Substitutions in a minibinder against an AraC-like ligand binding domain protein

The target is an AraC-like ligand binding domain protein from Hyphomicrobiales.

Target sequence: MFRISLKYHEIRGSLEEGPTLLIKRIVSLFGCKMQLHKFIRADNEGSFHTHPAWAIRIVLRGGYIEELGNGEFREWKPGNIGIVRPELEHRIHKLRNSYVSYSLWLRGPKVRNIKLRGYPKQFEEDGSE

Starting binder sequence: DFEKELKETQEEFKEKGFDDKTFENIDDETQALLLRAAILVIKIFEENGSFSNEKLSEEEKEEILSMFSGFKVFKESLLEELKKKMKQ

The two are predicted to dock like this:
Amino acid sequence: MFRISLKYHEIRGSLEEGPTLLIKRIVSLFGCKMQLHKFIRADNEGSFHTHPAWAIRIVLRGGYIEELGNGEFREWKPGNIGIVRPELEHRIHKLRNSYVSYSLWLRGPKVRNIKLRGYPKQFEEDGSE
Amino acid sequence: DFEKELKETQEEFKEKGFDDKTFENIDDETQALLLRAAILVIKIFEENGSFSNEKLSEEEKEEILSMFSGFKVFKESLLEELKKKMKQ
């Protein structure tokens, strides 16, 4: 049944440079998830990923500059809200003001596996959640 | 006005000073703020069909709204949990 749970962390990054993103799942129901994301540092240069589902993100604190797979950049500030398409390829290029960034992520049911570009194989299943 | 309420929620996050300790131990107050933000974001999308900087096809809007229809119980459950937190 429905309940709030805080028992999970997901870590992304590399063995050489350490984690970039920590995720806590606050709610999970009917395949939908409410997640709190903490971006600790930018993604490695050239390391892009897609998503397993549609999502809505809102930046709560900090913010970041996002690089899209086509080379475009977007800035995200506290209060900014946006749709995340499953096929969106992106990486965190830079955290604003060299500060950790917190975002709330409302994820829909999984519809695809993520695709990784430029990542070591140790994170092949990074988008399972 | 849900957008105004969301701005107020964002100001509460700023005043709380959300940090590593808050992330590691998410207390009832922080849970309530997160639930309120999630509920408001869903309500804003239900009302407007988009966010200000998004261009969505009609097929994409229907897919997201279908996801939100499955979210109805999800949203109602978040509201019920938020009410519990506010009574404390």

All structures and binding outcomes described here are computed predictions, and none has been measured.

The first candidate changes the binder's valine 41 to tyrosine and phenylalanine 51 to methionine, and is predicted to bind far worse. Val41 in helix 3 and Phe51 in the following loop originally share a hydrophobic patch around target Ile56 and Ile81. Tyrosine may crowd it, but no reliable pose emerges and neither substitution can be singled out.

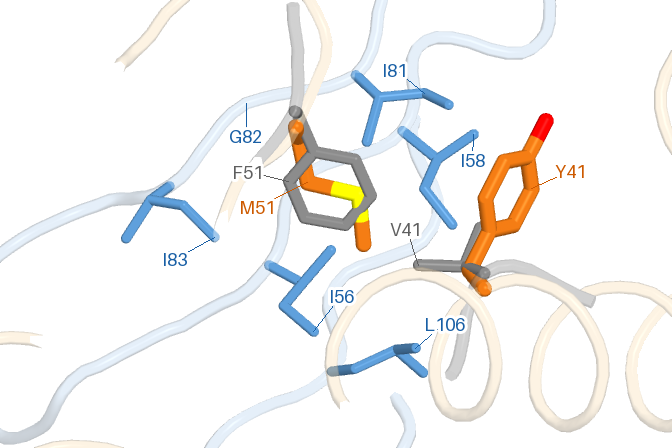
Valine 41 to tyrosine and phenylalanine 51 to methionine near target Ile56 and Ile81, with old side chains gray, new ones orange and target residues blue. The close-ups each come from a single predicted structure, whose polar contacts are dashed; the text follows the consensus of the predictions, so the two can differ.

Changing isoleucine 42 to methionine and phenylalanine 51 to serine is expected to reduce affinity. Met42 keeps the contact with target Leu106, whereas Ser51 loses target Ile56 and Ile83 and only grazes Ile81 and Gly82. The missing ring is the likelier cause.

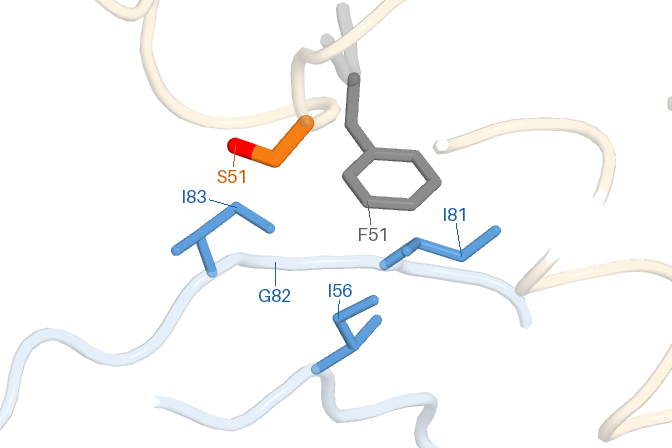
Phenylalanine 51 to serine, with target Ile56, Ile81, Gly82 and Ile83.

With phenylalanine 13 to tyrosine and glutamate 24 to isoleucine, predicted binding is worse. Both keep their contacts, position 13 in helix 1 with target Leu60 and the backbone of position 24 in helix 2 with target Lys24. Among shifts elsewhere, binder Phe18 and Leu34 lose target Leu36, which may contribute.

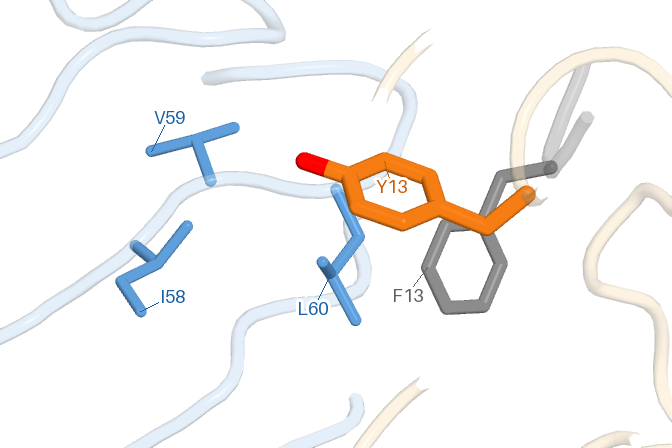
Phenylalanine 13 to tyrosine, beside target Ile58, Val59 and Leu60.

Two helix 4 substitutions, glutamate 60 to proline and leucine 78 to glutamate, together lower the expected affinity. Glu60 lies against target Trp54 and forms a salt bridge with Arg85, while Leu78 touches target Val27. Neither replacement holds a stable contact, so either loss could matter.

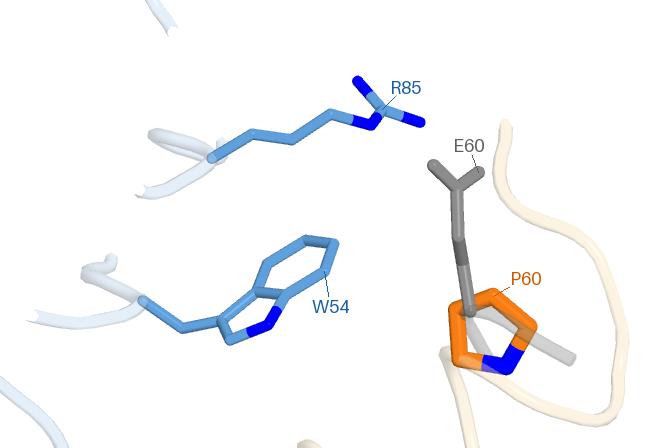
Glutamate 60 to proline, with target Trp54 and Arg85.

A candidate carrying only valine 41 to aspartate is predicted to bind far worse. Valine meets target Ile56, Ile58, Ile81 and Leu106, of which aspartate retains just Ile58. Placing a carboxylate among these hydrocarbon side chains probably strips away its water with little compensation.

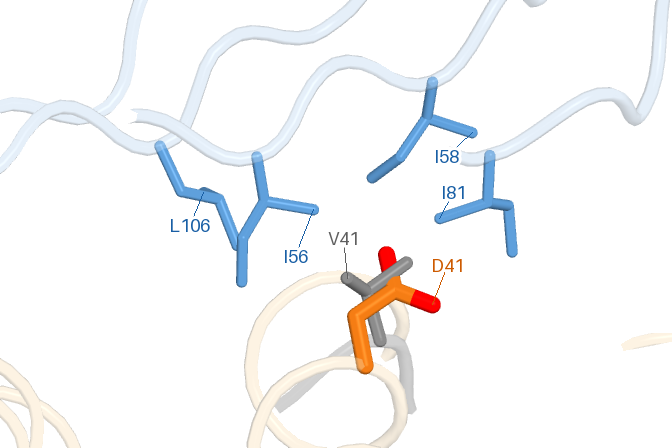
Valine 41 to aspartate, among target Ile56, Ile58, Ile81 and Leu106.

Changing phenylalanine 18 to leucine is expected to enhance affinity, and this candidate becomes the current lead. The loop residue keeps its packing against target Tyr102 and its backbone hydrogen bond to Arg61, while trading target Leu36 for Leu60. A smaller, branched side chain may fit this spot more comfortably than a ring.

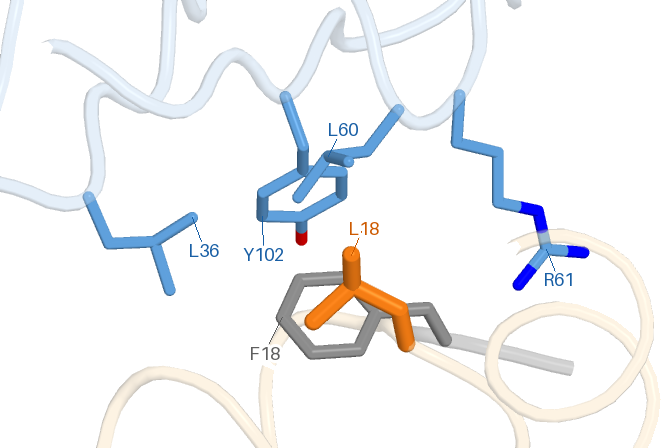
Phenylalanine 18 to leucine, with target Leu36, Leu60, Arg61 and Tyr102.

In helix 1, glutamine 10 to isoleucine leaves predicted binding essentially unchanged and is not kept. A hydrogen bond to the backbone of target Val59 gives way to packing against target Leu60, Pro78 and Gly79. The two kinds of interaction may roughly balance.

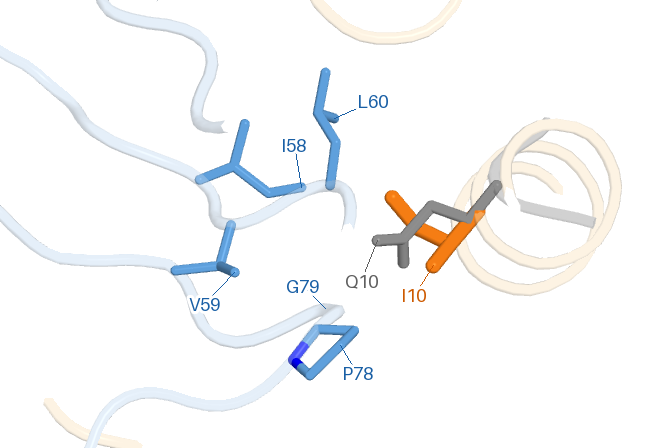
Glutamine 10 to isoleucine, near target Val59, Leu60, Pro78 and Gly79.

Changing glutamate 60 to alanine sharply reduces expected affinity. Alanine no longer reaches target Trp54 and cannot form the salt bridge with Arg85, and binder Lys55 also loses its backbone hydrogen bond to that arginine. Glutamate's reach and charge both seem useful. The earlier proline candidate agrees in direction, though the contacts do not explain its milder decline.

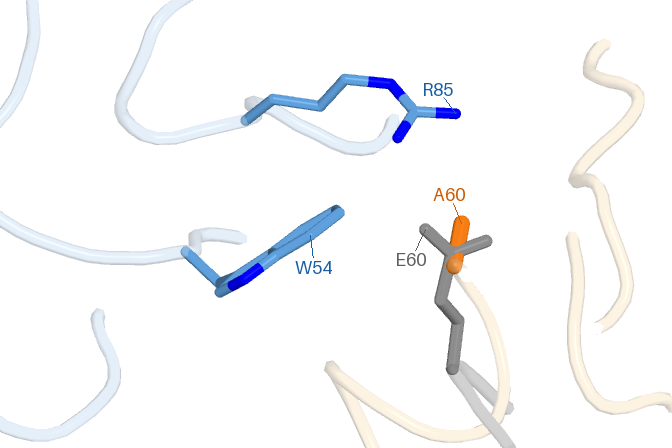
Glutamate 60 to alanine, with target Trp54 and Arg85.

The candidate combining phenylalanine 13 to leucine with glutamine 31 to leucine is predicted to bind better, and both join Leu18 in the current lead. Leu13 preserves the contact with target Leu60. In helix 3, Leu31 touches target Ile26 as glutamine did and also reaches target Leu6, which binder Ile26 gives up. A nonpolar side chain plausibly suits these neighbors, but neither substitution is tested alone.

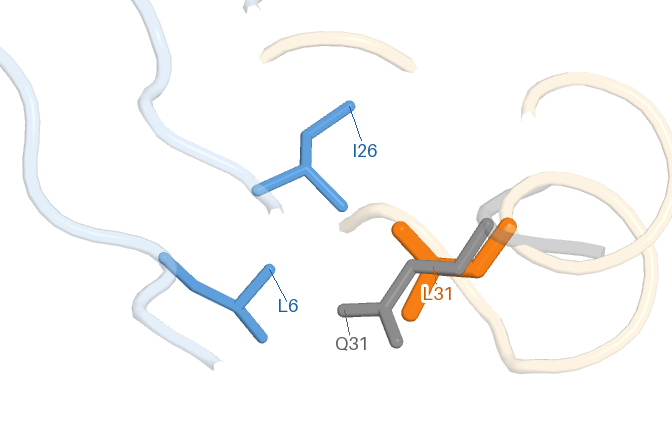
Glutamine 31 to leucine, beside target Leu6 and Ile26.

Pairing phenylalanine 51 to asparagine with lysine 85 to arginine makes predicted binding far worse. In the current lead, Phe51 covers target Ile56 and Ile81 through Ile83, while Lys85 in helix 4 rests on target Ile4 and hydrogen bonds to its backbone. The candidate cannot be placed with confidence, so a polar amide on the hydrophobic patch is only a suspected cause.

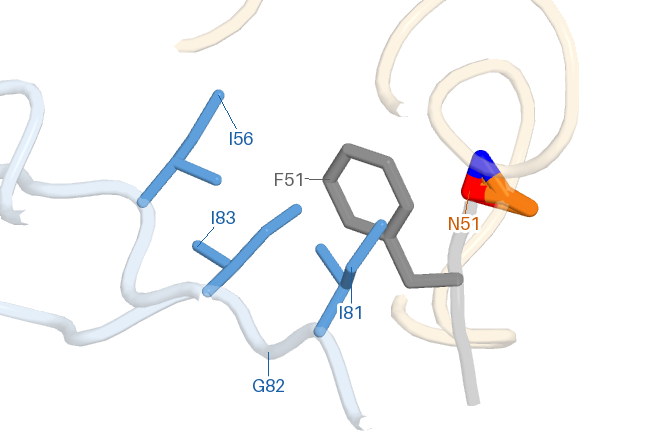
Phenylalanine 51 to asparagine, with target Ile56, Ile81, Gly82 and Ile83.

Aspartate 19 to arginine, together with phenylalanine 45 to methionine, is expected to reduce affinity. Met45 in helix 3 still touches target Ile83. Loop residue 19 exchanges a backbone hydrogen bond to target Tyr102 for packing against Pro78, and binder Asp20 loses both its backbone bond to Tyr102 and its salt bridge with target Lys38. The charge reversal may displace this polar segment.

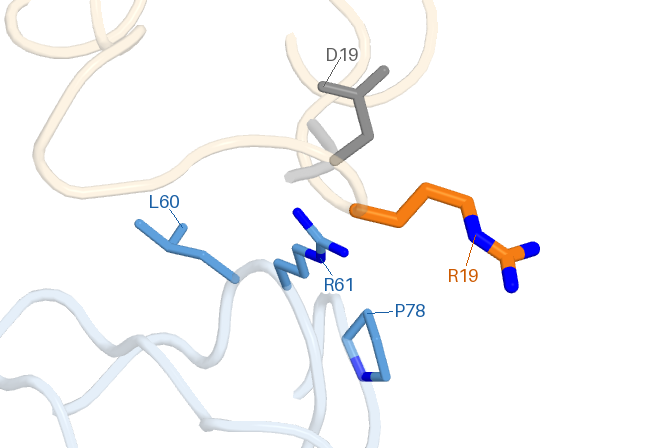
Aspartate 19 to arginine near target Leu60, Arg61 and Pro78, with the old binder laid onto the new pose.

The candidate with glutamate 54 to arginine and phenylalanine 71 to glutamine is predicted to bind much worse. Loop residue 54 keeps its packing and hydrogen bond with target Ile83, but now brings a positive charge near target Arg74. In helix 4, Phe71 lies against target Val27, Leu29, Cys32 and Met34, whereas Gln71 finds no lasting partner. Repulsion and lost hydrophobic packing could both contribute.

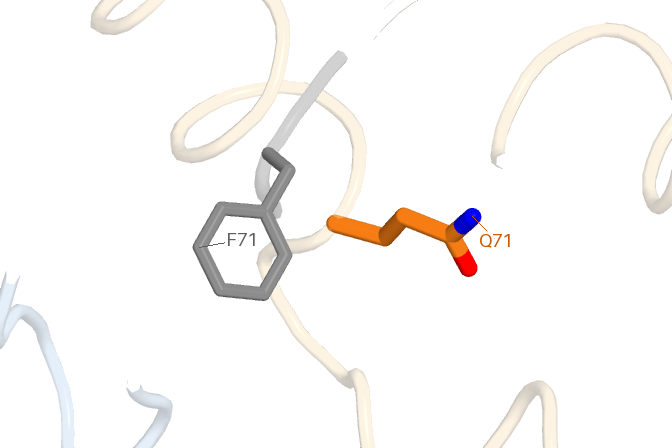
Phenylalanine 71 to glutamine, with the old binder laid onto the new pose.

Changing leucine 13 to glutamine and lysine 55 to leucine brings a large drop in expected affinity. In the current lead, Leu13 touches target Leu60 and the Lys55 backbone bonds to target Arg85. Glutamine may weaken the packing or leucine may disturb the loop, but there is no dependable pose to check either idea.

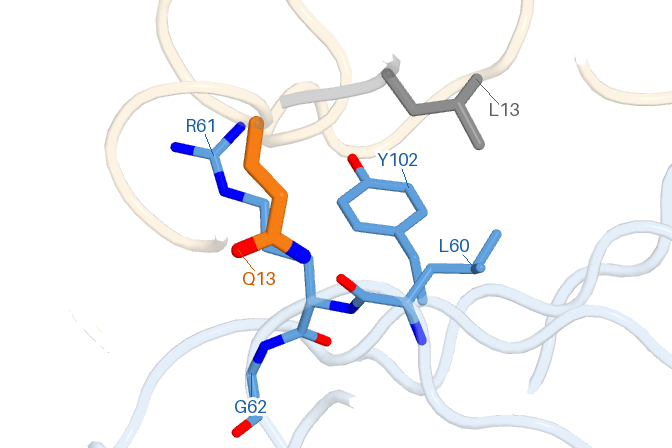
Leucine 13 to glutamine near target Leu60, Arg61 and Tyr102, with the candidate laid onto the earlier design's pose.

With isoleucine 64 to methionine in helix 4, the design is predicted to bind worse. Methionine keeps target Trp54 and Ile83 and adds Ile56, so its own contacts do not explain the decline. Among other shifts, binder Leu31 loses target Leu6 and Ile26, and binder Val41 loses target Ile81, suggesting a cost elsewhere in the interface.

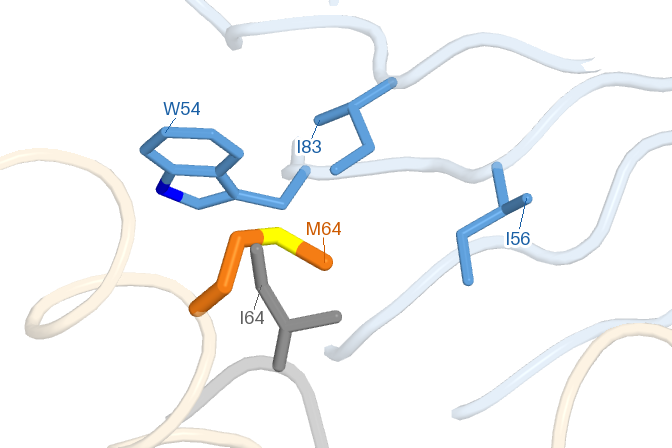
Isoleucine 64 to methionine, with target Trp54, Ile56 and Ile83.

On its own, phenylalanine 51 to serine is expected to reduce affinity. Serine retains none of the ring's packing around target Ile56 and Ile81. Target Ile83 also loses its hydrogen bond with binder Glu54 and its contact with binder Ile64. This isolated substitution supports the idea that Phe51 both covers the patch and steadies its neighbors.

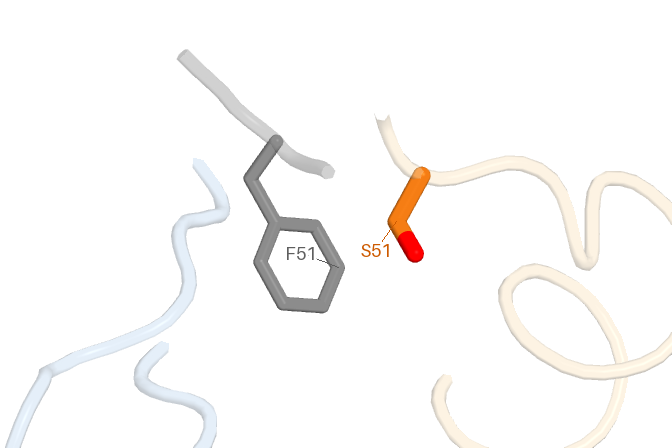
Phenylalanine 51 to serine, with the old binder laid onto the new pose.

Changing methionine 67 to serine weakens predicted binding. From helix 4, methionine spans target Trp54 and Pro109, while serine only brushes Pro109. It is probably too short and polar to cover these target loop residues.

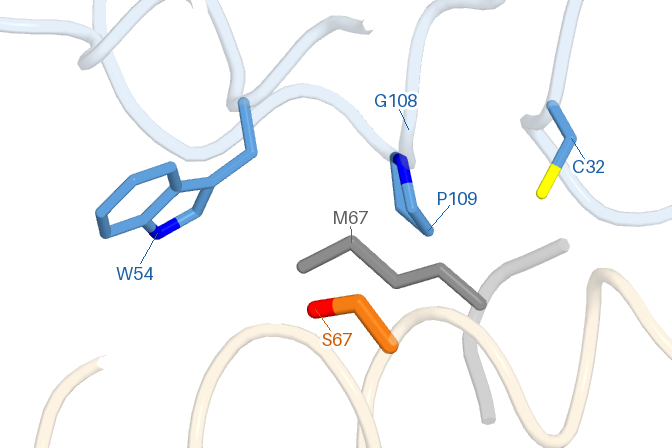
Methionine 67 to serine, near target Cys32, Trp54, Gly108 and Pro109.

The best design overall carries phenylalanine 13 to leucine, phenylalanine 18 to leucine and glutamine 31 to leucine. It is predicted to bind far better than the starting binder, with a confidently modelled interface.

Final binder sequence: DFEKELKETQEELKEKGLDDKTFENIDDETLALLLRAAILVIKIFEENGSFSNEKLSEEEKEEILSMFSGFKVFKESLLEELKKKMKQ

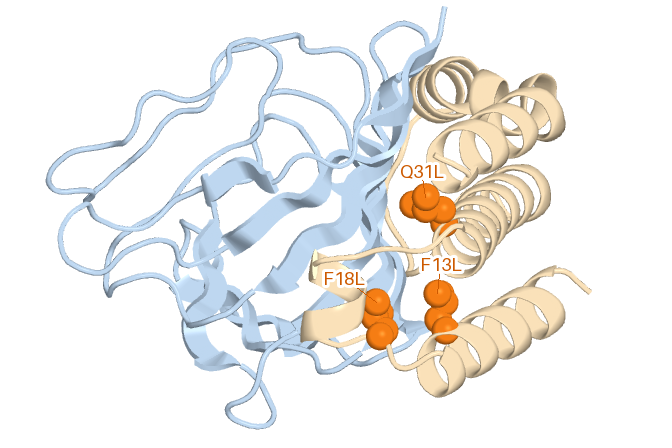
The final complex, with the target pale blue, the binder pale orange and side chains that differ from the start as orange spheres.

The predictions favor well-fitted nonpolar side chains over this target's hydrophobic strands. Binder Val41 and Phe51 cover the patch around target Ile56 and Ile81, while binder Ile64 and Met67 meet target Trp54. Leucine is preferred to phenylalanine at binder position 18, and leucines at 13 and 31 are favored as a pair. Binder Phe71 and Leu78 look worth keeping near target Val27, though each is changed only alongside another residue. Binder Phe23 also packs broadly but remains untested.

Among polar positions, the predictions favor binder Glu60 opposite target Arg85 and, less certainly, an undisturbed Asp19 and Asp20 near target Tyr102 and Lys38. They disfavor aspartate at binder position 41 and small polar residues at 51 or 67, while paired substitutions suggest caution with a bulky ring at 41 or arginine at 19 or 54. Extra hydrophobic contact alone is not enough, since neither isoleucine at 10 nor methionine at 64 improves predicted affinity.